Biochemist: The target is a peptidase A2 domain-containing protein from the Parcubacteria group: MIVYRYKRGDDGTLRPVADVILAIGKQQVEVSFYIDSGADITLIPLQFGRALGFKHAQNEIKEIHGVSGAGVPYVERKVKMKFGAQWYLVTIAWALIEEVPPLLGRRDIFPEFRITFDETRRRIEFREAV
The starting nanobody, numbered sequentially, is: QVQLQESGGGLVQAGGSLRLSCAASGRIFGFNLVGWYRQAPGKERELVATISRSDFPNYADSVRGRFTIARDNAKNTVYLQMNSLNPEDTAVYYCNAVKYKSYGGSSPSYWGQGTQVTVSS

Backbone model:
Amino acid sequence: MIVYRYKRGDDGTLRPVADVILAIGKQQVEVSFYIDSGADITLIPLQFGRALGFKHAQNEIKEIHGVSGAGVPYVERKVKMKFGAQWYLVTIAWALIEEVPPLLGRRDIFPEFRITFDETRRRIEFREAV
Amino acid sequence: QVQLQESGGGLVQAGGSLRLSCAASGRIFGFNLVGWYRQAPGKERELVATISRSDFPNYADSVRGRFTIARDNAKNTVYLQMNSLNPEDTAVYYCNAVKYKSYGGSSPSYWGQGTQVTVSS
């Protein structure tokens, strides 16, 4: 079982955040992800992808559309994610703007676990399903 | 507003060493990612090294084993120790610090003005 305590943001709000390592080749970057079951795909902001050495071509660019209507430009990248003691191959969205939070979404990671958001204890629990 | 100020650049002979400093006007330990990027004339700005809030370092392949990034929270400063310098390391070195917020927040980054490193043969 993997357990993360909620973290206090700059606004004083406690949030379910997981600290994980993303890796590609010899690049490894630690990211504090907000755990977001409403997000289909894991999202990293612009500078985190630059820290992993990412570059992009114009023909790769896709858009995610949210409630606000404005699209978020991004590219997909496959990375390794160390989640707990194990490494997972995940597909992430690298946002080409800074105006997004790092989000851990449902694709790749969520199906591996039974996930409990414990608001009364202010922790999130990941139990391996198989 | 956070301001970053780089220092420690200069002229050095090949094989020499320099230590760059990035001092922040705000608390550096409050940033999720702090690092160094460099830009040579006519080239794009490229990754050099980063360090996370938990002191997890990351290096570009071209500098791994020669450069060391470290954070000193008491001095509110991030350092880049550059050893075994060669002419290909000649560039302007920029400090970058990334902070993010949840719930429609952003992950704004802050850049310093840069410090010149020149490595002569």
All structures and binding effects here are computed predictions, not measurements.

What do S102G and S107G do in the binder's CDR3?

Structural biologist: The pair is computed to be favorable and becomes the incumbent. Binder S107 gives up packing on target P45 and hydrogen bonds to target E98 and V100, while position 102 stays peripheral. Binder Y103 gains contacts with target D36 and L103, so the flexible glycines may let the loop resettle.

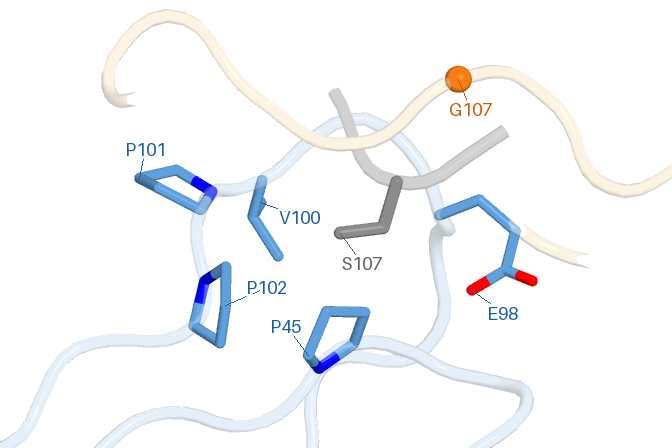
S107G near target P45, E98 and V100, with old side chains gray, new ones orange and target residues blue. Throughout, dashed lines are the polar contacts of just the one model drawn; some don't hold up in repeat predictions, and the text doesn't count them.

Biochemist: What about adding P57T in CDR2 and G105E in CDR3?

Structural biologist: The modelled interaction gets stronger, and both are kept. Position 57 contributes little direct contact either way. Unlike the glycine, E105 forms a salt bridge with target R15 and a hydrogen bond to target D10's backbone. These plausibly outweigh repulsion from target D10 and D11, though the mutation is not isolated.

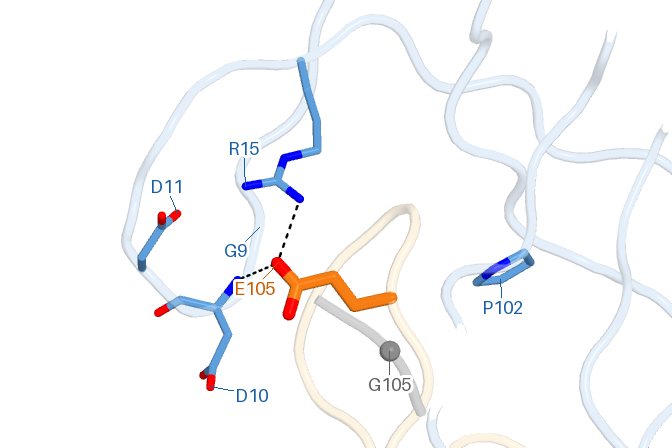
G105E near target D10, D11 and R15, with the old binder laid onto the new pose.

Biochemist: And V98L with S109V, both in CDR3?

Structural biologist: A large predicted loss, so the incumbent stays. The larger leucine shifts from target Q47 to F48. Valine lacks serine's hydroxyl, and position 109 stops hydrogen bonding to target E98. Backbone bonds to target R8 and S32 also disappear, suggesting a wider disturbance of the loop.

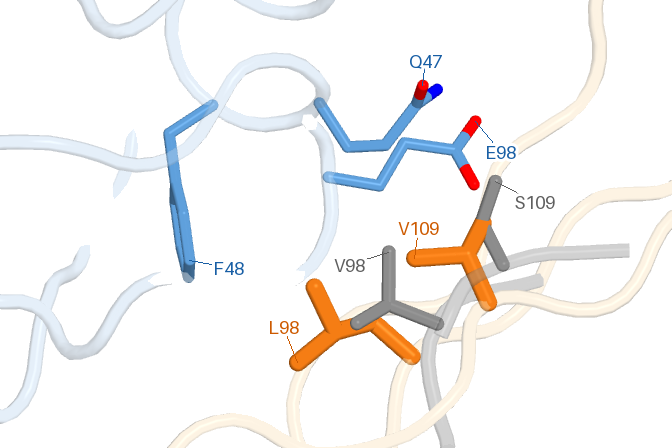
S109V and V98L with target Q47, F48 and E98.

Biochemist: How do F56V, Y100F, S106P and P108K fare?

Structural biologist: Together they are expected to enhance affinity, and all are carried forward. Binder Y100 has no stable contact in the previous design, whereas F100 rests on target P45, F48 and P102, a nonpolar patch suited to a ring without a hydroxyl. P106 moves from target P45 to E99 and V100, and K108 only grazes target E98. In CDR2, the smaller V56 loses target I21 and V29 but keeps Q28 and E30. No single mutation can take the credit.

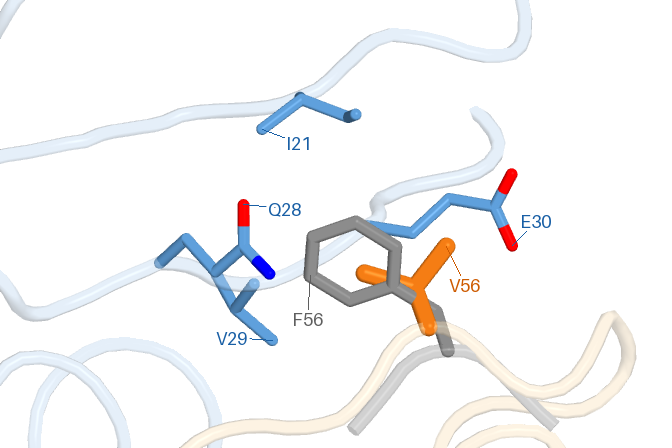
F56V with target I21, Q28, V29 and E30.

Biochemist: What happens with L33T in CDR1, plus P106L?

Structural biologist: The modelled interaction gets much weaker, with no reliable placement of the binder. In the incumbent, L33 lies against target V29 and F48, a hydrophobic surface that a short, polar threonine probably covers poorly. Replacing P106 could contribute too.

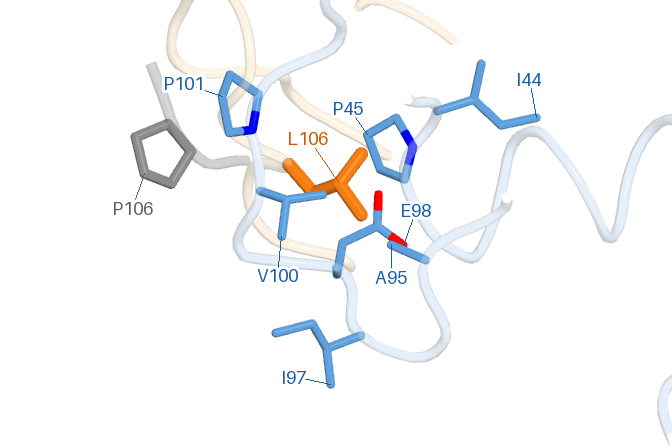
P106L near target E98, V100 and P101, with the variant laid onto the earlier pose.

Biochemist: What of S52I, N58S, P106R and G107D?

Structural biologist: This set is computed to be strongly unfavorable, and its pose is uncertain. Isoleucine cannot reproduce binder S52's hydrogen bond to target E30. Serine may be too short to replace N58, which bonds to target Q27 and the backbone of Q28 and A51. D107 would also bring negative charge near target E98 and E99. Any of these could matter.

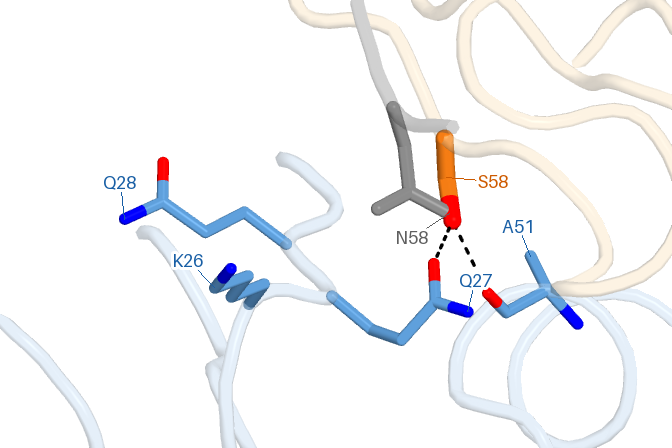
N58S with target K26, Q27, Q28 and A51.

Biochemist: Suppose we take L33P with G104K?

Structural biologist: Affinity is expected to fall sharply. P33 keeps target F48 but loses V29. K104 packs against target P101, while neighboring binder Y103 leaves target K7, R8 and G9 for R15 and Y34. Replacing the glycine may redirect the loop, and proline may strain the strand at 33.

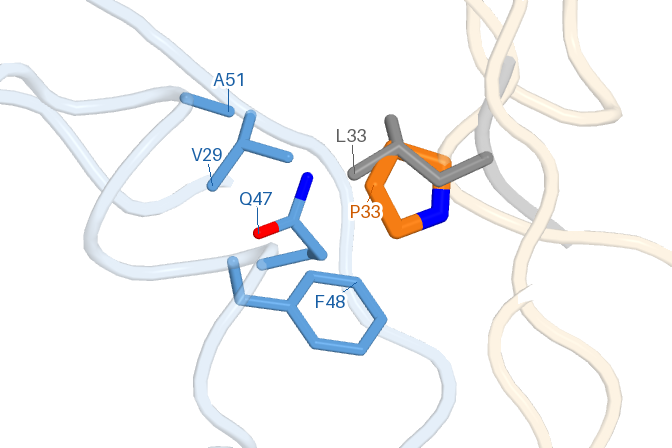
L33P with target V29, Q47, F48 and A51.

Biochemist: And G102P with K108P?

Structural biologist: The predicted loss is large. P102 sits more closely against target G9 and D11, and position 108 still only brushes target E98. However, binder F100 loses target P45 and F48, and binder K101 loses its backbone bond to target D10. The prolines may restrict the loop to a less suitable shape.

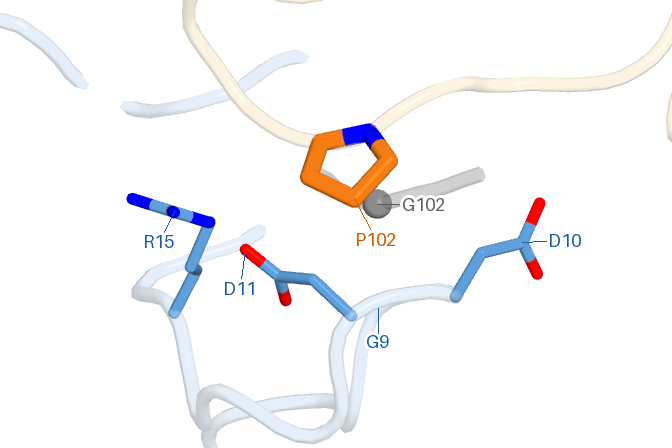
G102P with target G9, D10, D11 and R15.

Biochemist: How does S52V with Y103G compare?

Structural biologist: It is computed to be far less favorable. V52 touches target V29 but forfeits the hydrogen bond to target E30. G103 retains the backbone bond to target R15, yet loses the tyrosine's packing across target K7, R8, G9, V17 and S32. Both losses plausibly count.

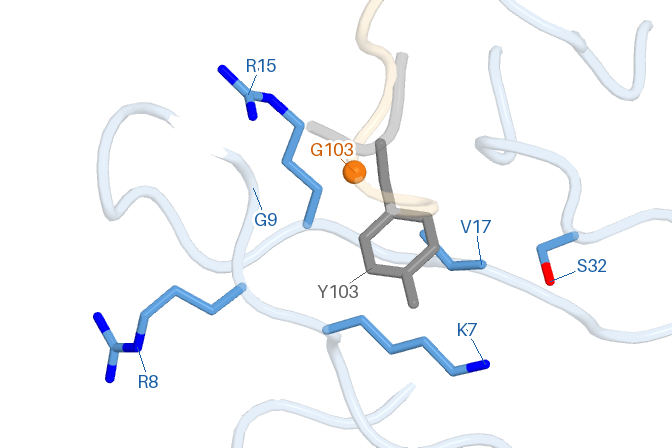
Y103G with target K7, R8, G9, R15, V17 and S32.

Biochemist: What do K101R and P106G change?

Structural biologist: Predicted affinity is about the same, so the incumbent remains. Position 101 binds target D10 and D11 backbone to backbone, which arginine does equally well. G106 loosens contact with target E99 and V100, perhaps offset by a new backbone bond from binder G107 to target E98.

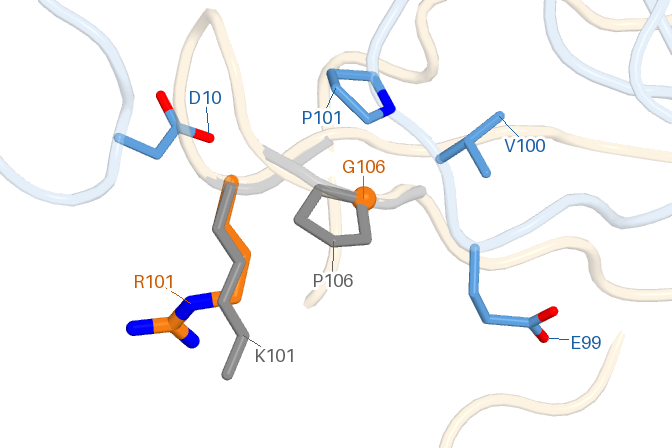
K101R and P106G with target D10, E99, V100 and P101.

Biochemist: And K101R paired with V98N?

Structural biologist: The computed effect is neutral, and neither is kept. R101 again preserves the backbone bonds. N98 drops valine's contact with target E98 but stays against Q47, whose polar side chain seems to accept either neighbor.

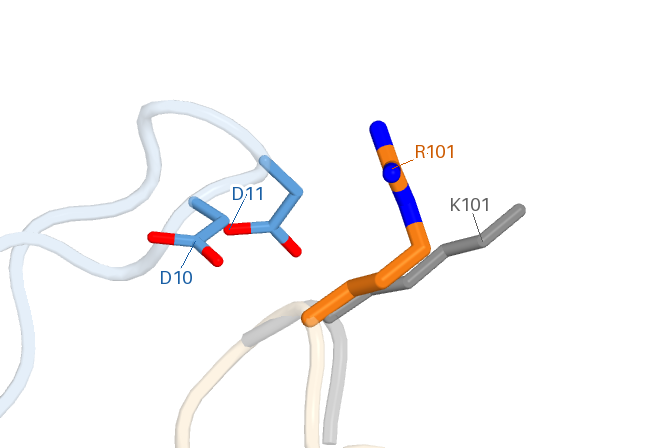
K101R with target D10 and D11.

Biochemist: What about V56I and K99R?

Structural biologist: The modelled interaction hardly changes, leaving the incumbent in place. Isoleucine covers target Q28 and E30 as valine does, and arginine preserves lysine's salt bridge to target D10. Binder T50 loses contact with target A51, at no evident net cost.

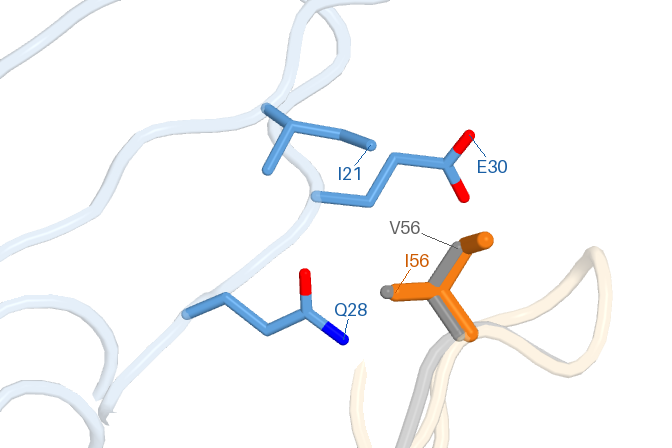
V56I with target I21, Q28 and E30.

Biochemist: How about F100M and P106M?

Structural biologist: They are expected to reduce affinity. M100 still meets target P45, F48 and P102, and M106 still meets target E99 and V100, so the contacts don't explain the result. Flexible methionines may fit less snugly than the rings they replace.

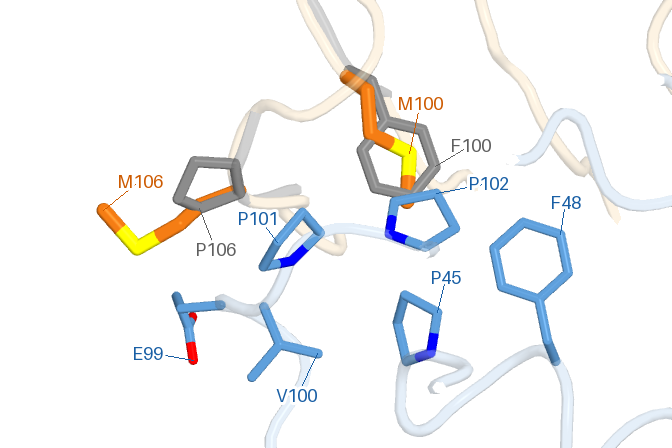
F100M and P106M with target P45, F48, E99, V100 and P102.

Biochemist: What comes of N32F, Y103E, P106L and S109Q?

Structural biologist: A predicted loss. E103 keeps target K7 and R8 but loses G9, V17, S32 and the bond to R15, and binder K99 and K101 let go of target D10. New contacts from binder F32 to target S32, and binder Q109 to target Q47, apparently don't compensate. L106 still packs on target E99 and V100 in a defined pose, which points toward L33T in their earlier pairing.

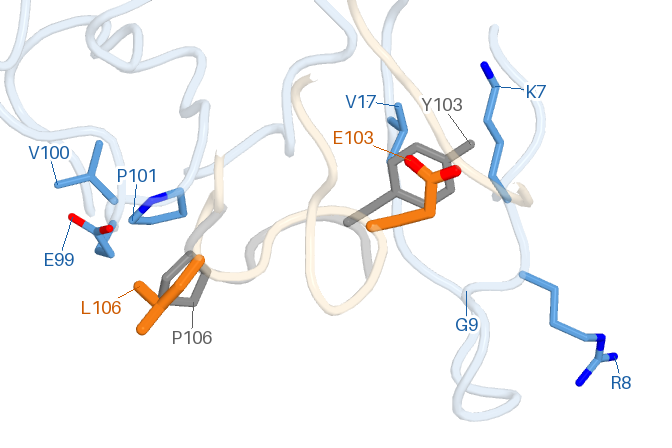
Y103E and P106L with target K7, R8, G9, V17, E99 and V100.

Biochemist: And N58I, N96S, V98A and Y103H?

Structural biologist: The combination is computed to be highly unfavorable, leaving no dependable pose. Isoleucine cannot make binder N58's side-chain hydrogen bonds. Binder N96 bonds to target Q47 and V98 packs against it, so shortening both probably loosens that hold. Histidine also offers less surface than Y103. Their individual effects can't be separated.

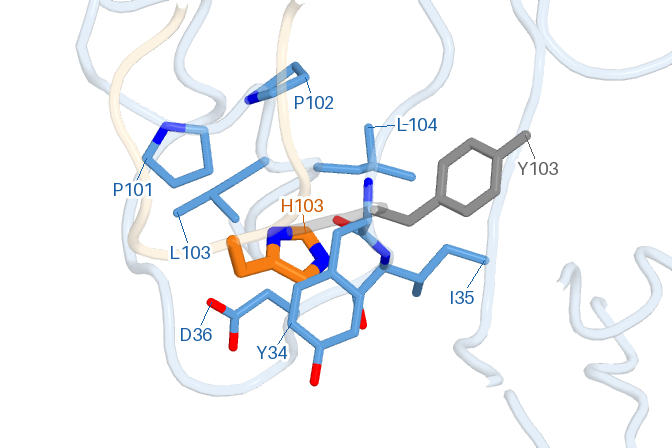
Y103H near target Y34, D36 and L103, with the variant laid onto the earlier pose.

Biochemist: What about L33V, Y59H, Y103H and S109N?

Structural biologist: The modelled interaction weakens greatly, and the binder cannot be placed with confidence. In the incumbent, Y59 only skims target Q27, and S109 lies against target E98. Shrinking L33 and Y103 is the likelier cause, since every variant replacing either fares worse, though always alongside other mutations.

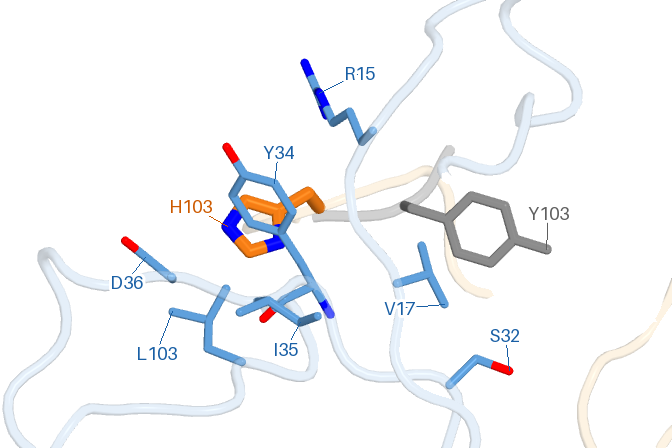
Y103H near target R15, V17 and S32, with the variant laid onto the earlier pose.

Biochemist: Which design is best overall?

Structural biologist: The incumbent, carrying F56V, P57T, Y100F, S102G, G105E, S106P, S107G and P108K. It has a confidently modelled interface and a large predicted gain over the start: QVQLQESGGGLVQAGGSLRLSCAASGRIFGFNLVGWYRQAPGKERELVATISRSDVTNYADSVRGRFTIARDNAKNTVYLQMNSLNPEDTAVYYCNAVKFKGYGEPGKSYWGQGTQVTVSS

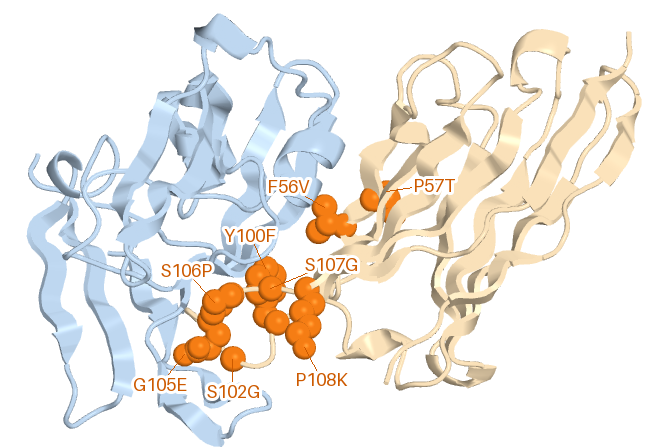
The final complex, with the target pale blue, the binder pale orange and changed side chains as orange spheres.

Biochemist: So what does this target want from a binder?

Structural biologist: The predictions favor leucine at binder position 33 and phenylalanine at 100, covering the hydrophobic surface around target F48, and tyrosine at 103, spanning target K7 to G9 and V17. They favor hydrogen-bonding side chains at the polar sites: S52 and S54 for target E30, N58 for target Q27 and nearby backbone, and N96 for target Q47. For charge, they favor lysine or arginine at binder 99 facing target D10, and glutamate at 105 facing target R15.

Conservative swaps at binder 56 and 101 look tolerated, as do asparagine at 98 and glycine at 106. The predictions argue against shrinking L33 or Y103, removing the hydrogen-bonding groups at 52 and 58, and replacing the CDR3 glycines at 102, 104 and 107 with rigid or charged residues. Because the mutations come in groups, each of these preferences remains an inference.